Nanobody mutations against a betaproteobacterial copper-binding protein

The binder covered a methionine-rich surface of strands and loops on its target, a copper-binding protein from Betaproteobacteria. It was a nanobody (VHH) of 116 residues. All structures and effects on binding here were computed, so they are plausible estimates and not measurements.

Target sequence: MDHSKMDHVKPETSQTIPSMSDGEVRRVDLETGKITIRHGYIKHLDMPSMTMVFTAKEKGLLTDVKPGDKVKFMVVDEAGKMVVTAITPAQ

Starting binder: EVQLVESGGGLVQPGRSLTLSCAASGFTIGDYDPGWYRQAPGKQRELVAAIGDKGTYIADSVKGRFTISRDNAKNSIYLQMNSLRPEDTALYYCAASEGDEIFAYWGQGTQVTVSS

The two are predicted to dock like this:
């Protein structure tokens, strides 16, 4: 029987949990700790695909990235400051 | 040379509205994802709104009160600010994403002051 079927359309639950986002690095500024990324949709910010400047949480996050790199990255909104907390190469 | 010029700021009472304008020269703003930023004294610059081909972003602190728009024929973007609050007091800047060497090209910005 289908009484245990839980497969009804469920409303979205949490959109505030950060997730990794996709992007391509356009510019790295190690002196200021800033990185420009052409990114895809960022779900937890409801931010459409665009090119934006982010601030790295720590400058060490940026030492192994360069323009042209495809990356996955984690961004959080700290009172309007867009902070990258993790970034790693993508295939 | 890339140049972005902000205008439309002023002193207004809480609850009033302002429209900021940002005129671009030296590049076609429709090829970029420009945005509005603001900075109050002693605080970090914060992103307020951005606009791209796939839609707009509005910061949570101003969602429902501010909107961003673009007029490619005038090579300009705008920020409509409704229901202004004292917390919106700041110097407002526009920036294009790839021209965002803001520290090297800080313009004047346009001051918005919301006070009784």
């Amino acid at each position: 029987m289908d009484h245990s079927k839980m497969d009804h359309v469920k409303p979205e639950t949490s959109q505030t949990i950060p997730s990794m986002s996709d992007g391509e690095v356009r510019r790295v500024d190690l002196e200021t700790g800033k990185i420009t990324i052409r990114h895809g949709y960022i779900k937890h910010l409801d931010m459409p695909s665009m090119t934006m400047v982010f601030t790295a949480k720590e400058k060490g996050l940026l030492t192994d990235v360069k323009p042209g790199d495809k990356v996955k990255f984690m961004v959080v909104d700290e009172a309007g400051k867009m902070v990258v907390t993790a970034i790693t190469p993508a295939q | 040379e890339v140049q972005l010029v902000e205008s439309g700021g002023g002193l207004v009472q809480p609850g009033r509205s302002l429209t900021l304008s940002c005129a671009a020269s030296g590049f076609t703003i429709g090829d970029y994802d420009p945005g509005w930023y603001r900075q109050a004294p002693g605080k970090q610059r914060e992103l307020v709104a951005a606009i791209g081909d796939k839609g707009t972003y509005i910061a949570d602190s101003v969602k429902g009160r501010f909107t961003i728009s673009r007029d490619n024929a005038k090579n300009s973007i705008y920020l409509q600010m409704n229901s202004l609050r004292p917390e919106d007091t700041a110097l407002y800047y526009c920036a294009a994403s790839e021209g965002d060497e803001i520290f090297a090209y800080w313009g004047q910005g346009t001051q918005v002051t919301v006070s009784s």

Residues were numbered sequentially along each chain, without an antibody scheme. At the start, binder D33 and A50 lay against target M50, and binder D33 and S97 hydrogen-bonded to the backbone of target T51. Binder Y57 covered target M47 and M82, while binder E98 formed a salt bridge with target R26. From the binder's framework, L47 rested on target M52 and M82 and shared a backbone hydrogen bond with target G80. Nearby, binder Q44 and E46 met target K81 and G80, respectively.

A script chose the mutations. Each design was made from, and compared with, the best one so far, called the template.

1. D33S and E98W replaced the CDR1 aspartate that touched target M50 and T51 and the CDR3 glutamate that paired with target R26. With these mutations, the binder was predicted to hold the target less firmly, and the template stayed. S33 kept the bond to the T51 backbone but left M50, and W98 found no stable partner. Binder D53 gained a salt bridge with target R38 and hydrogen bonding with target S49, apparently too little to compensate. Either mutation could have caused the loss.

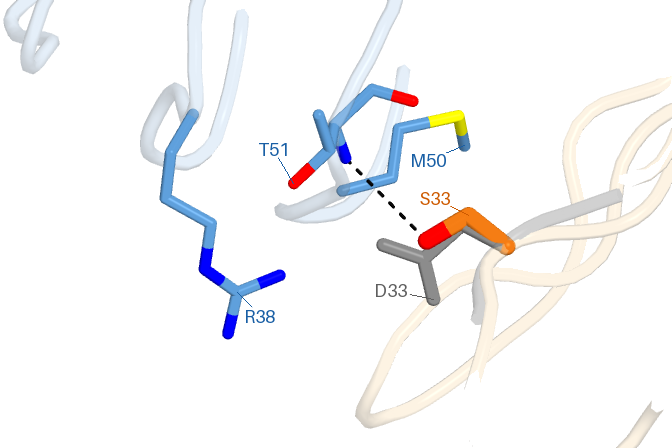
D33S with target R38, M50 and T51, showing the old side chain in gray, the new one in orange and target residues in blue. These views use one predicted model apiece and draw its polar contacts as dashes; only those that persist from model to model count as bonds in the text.

2. F103L changed a CDR3 residue that had no lasting contact with the target. Computed binding was essentially unaltered, and the mutation was not kept. The leucine was no more engaged than the phenylalanine, which probably explained the indifference.

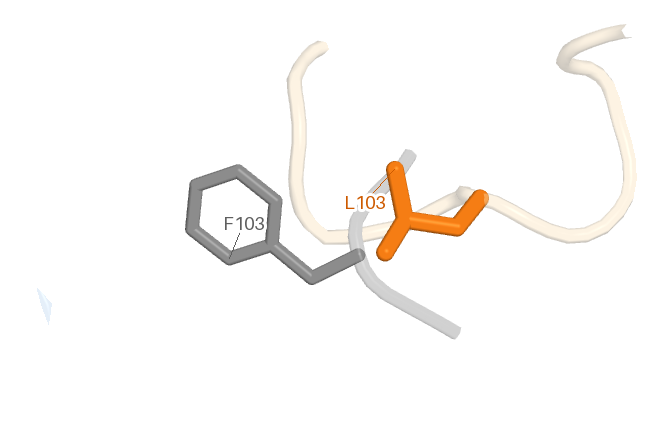
F103L, with the old binder laid onto the new pose and no target residue near enough to draw.

3. D33L put a hydrophobic side chain in place of the aspartate that lay against target M50 and bonded to the T51 backbone. In the prediction, this binder gripped the target far worse, and it was dropped. It could not be placed on the target with confidence. Leucine is bulkier and its side chain cannot hydrogen-bond, so it probably suited the polar backbone of T51 poorly.

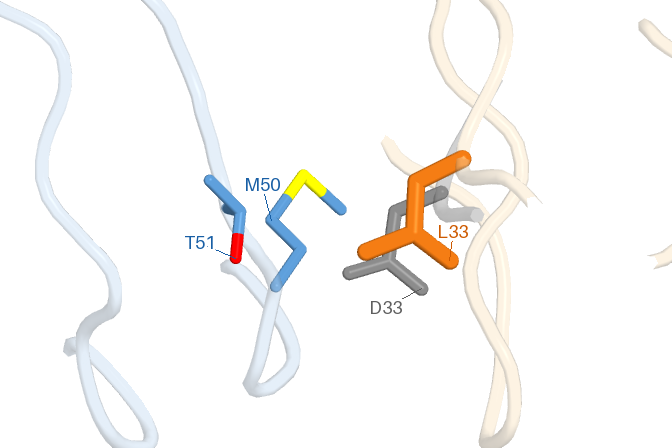
D33L with target M50 and T51.

4. K54G removed a CDR2 lysine that grazed target P48 and S49, and E98S removed the charge paired with target R26. With both, the binder was predicted to hold the target about as firmly, leaving the template unchanged. G54 made no stable contact, S98 only brushed target R26 and T51, and binder D53 gained a backbone hydrogen bond with target S49. The salt bridge seemed dispensable, although the new bond might have masked its loss.

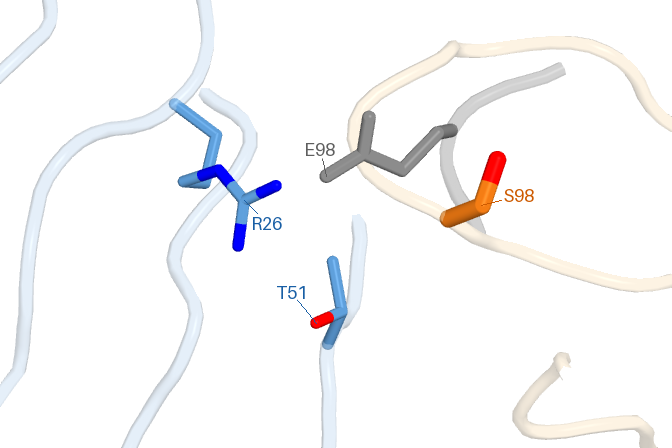
E98S with target R26 and T51.

5. D33G removed the CDR1 side chain that engaged target M50 and T51. Computed binding was much weaker, and the design was discarded. Glycine scarcely reached either residue, though neighboring binder Y32 now leaned on T51. Losing the packing and the hydrogen bond together was the likely cost.

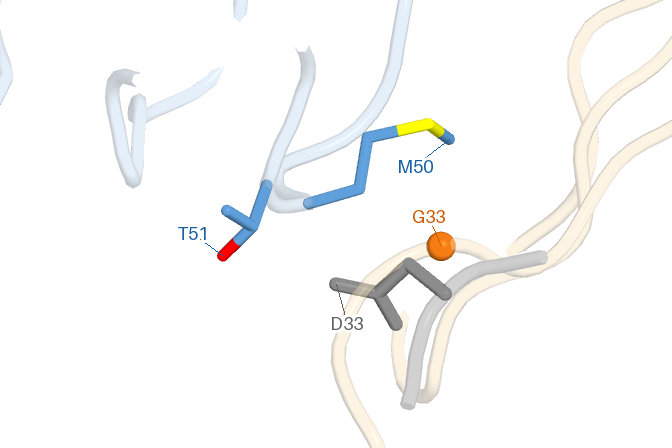
D33G with target M50 and T51.

6. A50Y and G52W put large aromatic groups into CDR2, where A50 had rested on target M50 and G52 had just reached it. With this pair, the modelled binder gripped the target far worse and was set aside. No reliable pose emerged. There was probably too little room over M50 for one or both rings, but their effects were not separated.

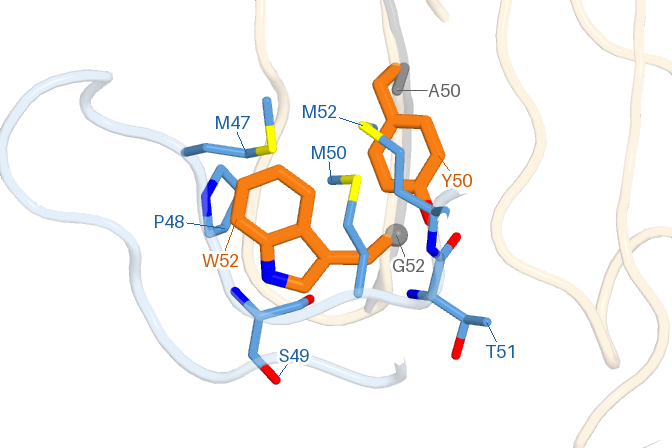
G52W and A50Y laid onto the earlier design's pose, with target M47 through M52.

7. A50I enlarged the alanine against target M50, while T56M replaced a CDR2 threonine that skimmed target P48. The binder was predicted to hold the target much less firmly, and neither mutation was kept. I50 reached target M50 and M52, and M56 still only skimmed P48. The pose shifted, bringing binder I102 onto target V53 and taking binder L47 off target M52. Extra bulk at position 50 may have pried the framework from its seat, though T56M could have contributed.

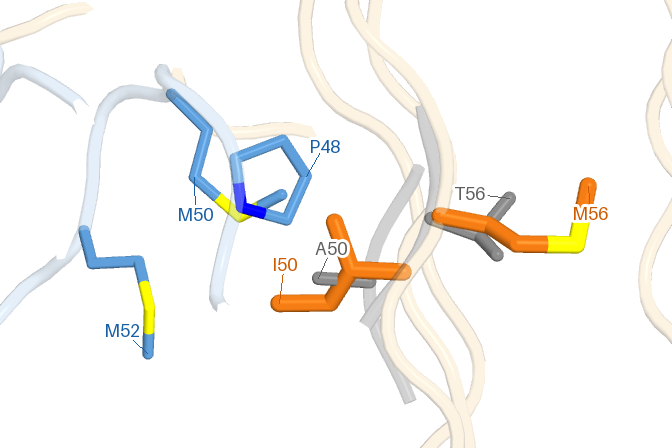
A50I and T56M with target P48, M50 and M52.

8. I51W enlarged a CDR2 residue that had only marginal contact with target M50. The calculation gave much weaker binding, so the isoleucine stayed. The variant had no trustworthy placement on the target. This position usually points into a nanobody's core, so tryptophan might have distorted the support for CDR2.

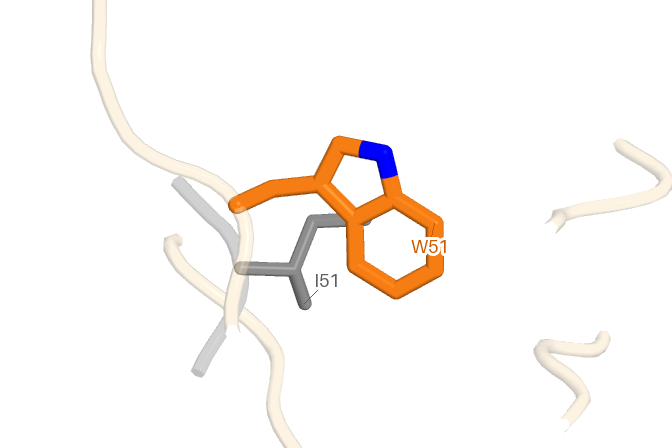
I51W, with no target residue close enough to draw.

9. D33T offered a small, neutral, polar side chain where aspartate had met target M50 and T51. This binder was predicted to grip the target worse and was not retained. T33 touched both residues and kept the bond to the T51 backbone, and binder K54 settled against target S49, so the contacts did not explain the loss. Aspartate's charge or geometry may have mattered. Still, the serine and threonine designs lost less than the leucine and glycine ones, consistent with a useful hydrogen bond.

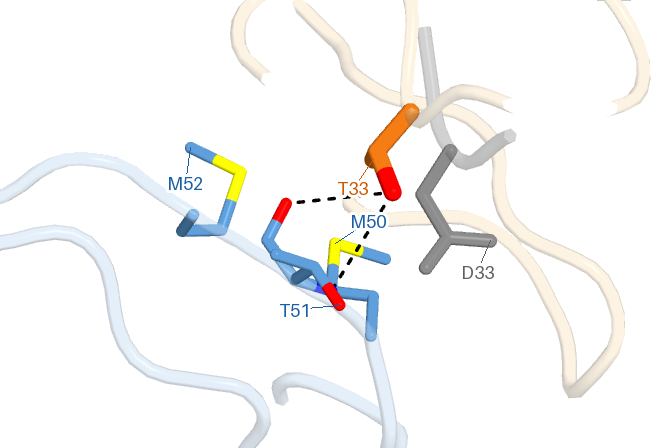
D33T with target M50, T51 and M52.

10. G55I and Y57R changed a CDR2 glycine lightly touching target P48 and M50 and the tyrosine covering target M47 and M82. With them, the binder was expected to hold the target far less firmly, and the template stood. The binder adopted a different pose in which neither new residue made steady contact. Charged arginine was probably a poor substitute for a ring against methionines, and isoleucine might also have strained a turn that relied on glycine.

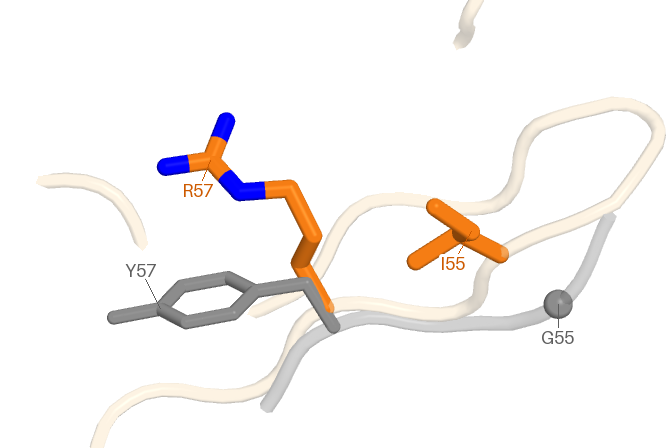
Y57R and G55I, with the old binder laid onto the new pose and no target residue in drawing range.

11. I102G and A104Q altered CDR3 residues that had no persistent contact with the target. Computed binding was tighter, and this design became the template. The backbone of G102 hydrogen-bonded to target T36, and Q104 lay against target V53, both on strands. Glycine may have let the loop bend closer, while glutamine offered more reach than alanine. Neither was tested alone, so the credit belonged to the pair.

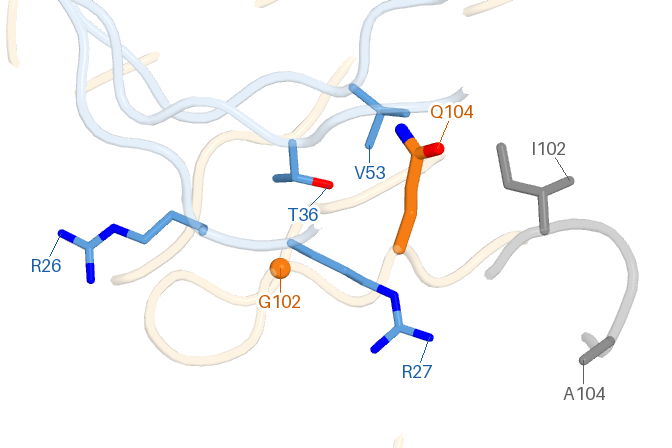
I102G and A104Q with target R26, R27, T36 and V53, the old binder laid onto the new pose.

12. Y57N shortened the tyrosine that now covered target L45, M47 and M82, and G99N replaced a CDR3 glycine whose backbone bonded to target R26. As modelled, this binder gripped the target far worse, and both mutations were dropped. Its position on the target was uncertain. Loss of the ring from a hydrophobic patch was the likelier cause, in line with design 10, although neither design changed Y57 alone.

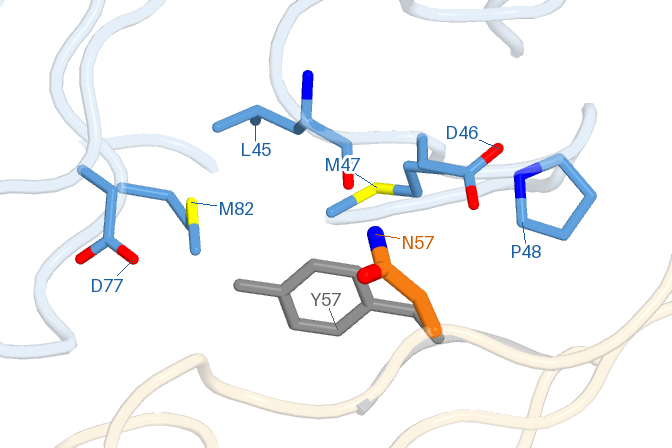
Y57N laid onto the earlier design's pose, with target residues including L45, M47 and M82.

13. S97V changed a CDR3 serine that, in this template, rested against target T51. With S97V, the binder was predicted to hold the target more firmly, and it became the new template. V97 also sat on T51, and framework Q44 gained a hydrogen bond to the backbone of target E78. The serine had already lost its starting hydrogen bond, so valine probably gave up little while offering more nonpolar surface to the threonine.

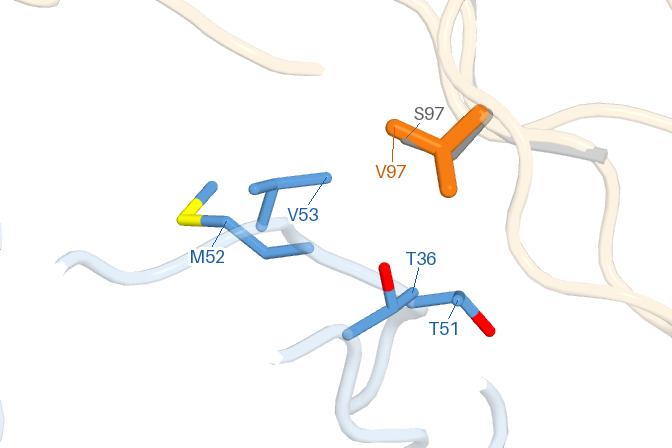
S97V with target T36, T51, M52 and V53.

14. G99D added a negative charge where the binder's backbone bonded to target R26. Computed binding was about the same, so glycine remained. D99 kept that bond and added a salt bridge with R26 and a hydrogen bond to target T51. The cost of drawing charged groups out of water may have cancelled these gains.

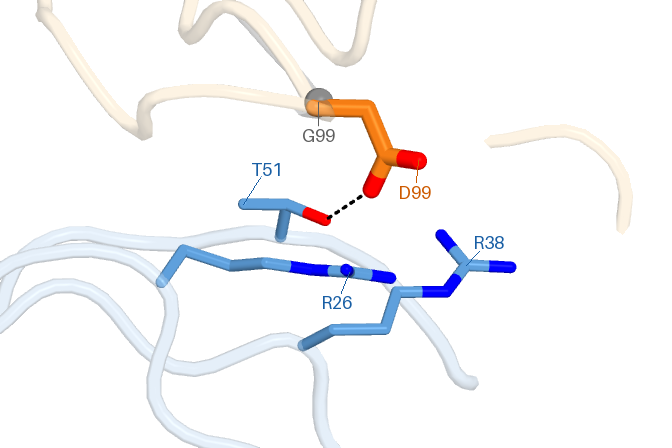
G99D with target R26, R38 and T51.

15. K54S shortened the CDR2 lysine at the fringe of target P48 and S49. This binder's predicted grip was about the same, and the mutation was not carried forward. S54 only grazed P48. As in design 4, the lysine appeared to contribute little.

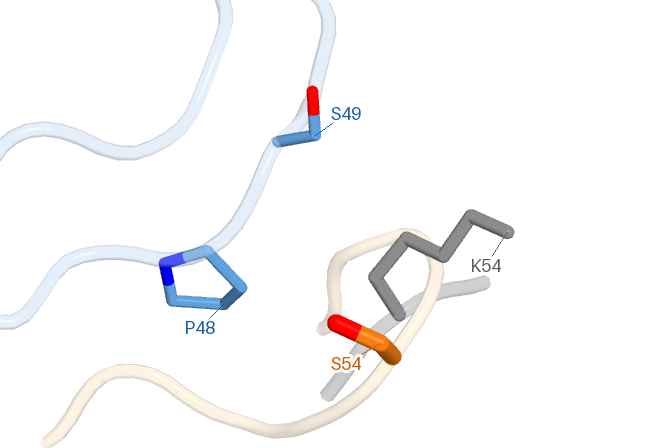
K54S with target P48 and S49.

16. I58Y changed a CDR2 residue next to binder Y57 that had no regular target contact. With I58Y, the binder was expected to hold the target about as firmly, and the template was kept. The new tyrosine also found no partner, presumably because it faced away from the interface.

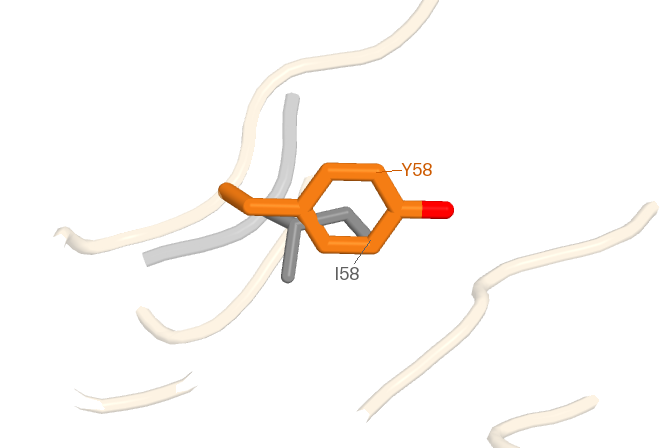
I58Y, with no target residue near enough to draw.

17. G99A added a methyl group to the CDR3 glycine that bonded to target R26. The calculation showed essentially unaltered binding, and the template stayed. A99 made the same backbone hydrogen bond. Because that bond needed no side chain, it plausibly served glycine, alanine and aspartate alike.

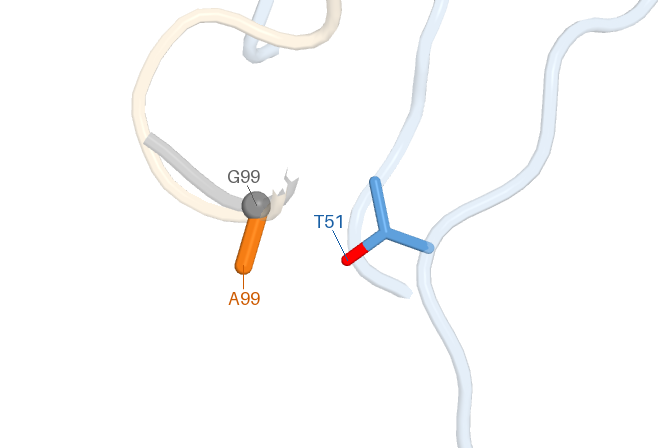
G99A with target T51.

The best binder overall was design 13, which carried S97V, I102G and A104Q. Its predicted binding was far better than that of the starting binder, and its interface was modelled with confidence.

Final binder: EVQLVESGGGLVQPGRSLTLSCAASGFTIGDYDPGWYRQAPGKQRELVAAIGDKGTYIADSVKGRFTISRDNAKNSIYLQMNSLRPEDTALYYCAAVEGDEGFQYWGQGTQVTVSS

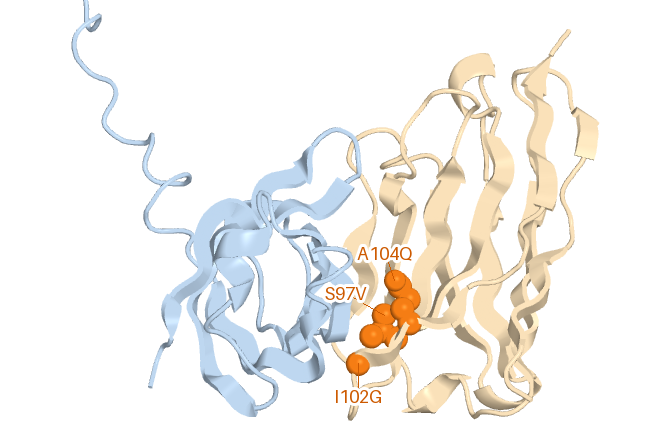
The whole final complex, with the target in pale blue, the binder in pale orange and the side chains that differ from the start as orange spheres.

For this target, the predictions favored a close hydrophobic fit over the methionines, supported by hydrogen bonds involving backbone. In CDR1 and CDR2, that meant aspartate at 33 against target M50 and the T51 backbone, small residues at 50 and 52, and an aromatic ring at 57 over target M47 and M82. Only the preference at 33 was tested with single mutations. Framework Q44, E46 and L47 were never mutated, and together they met target M52 and the stretch from E78 to M82.

In CDR3, the predictions favored valine at 97 against target T51, along with the pairing of glycine at 102 and glutamine at 104 to reach target T36 and V53. The backbone of binder G99 bonded to target R26, and binder F103, unengaged at first, ended up against target R27. Salt bridges to R26 brought no clear predicted benefit, nor did the changes at binder 54 and 58. The changes to avoid, by these predictions, were replacing binder D33, adding bulk at binder 50 to 52, and trading the ring of binder Y57 for a polar or charged side chain.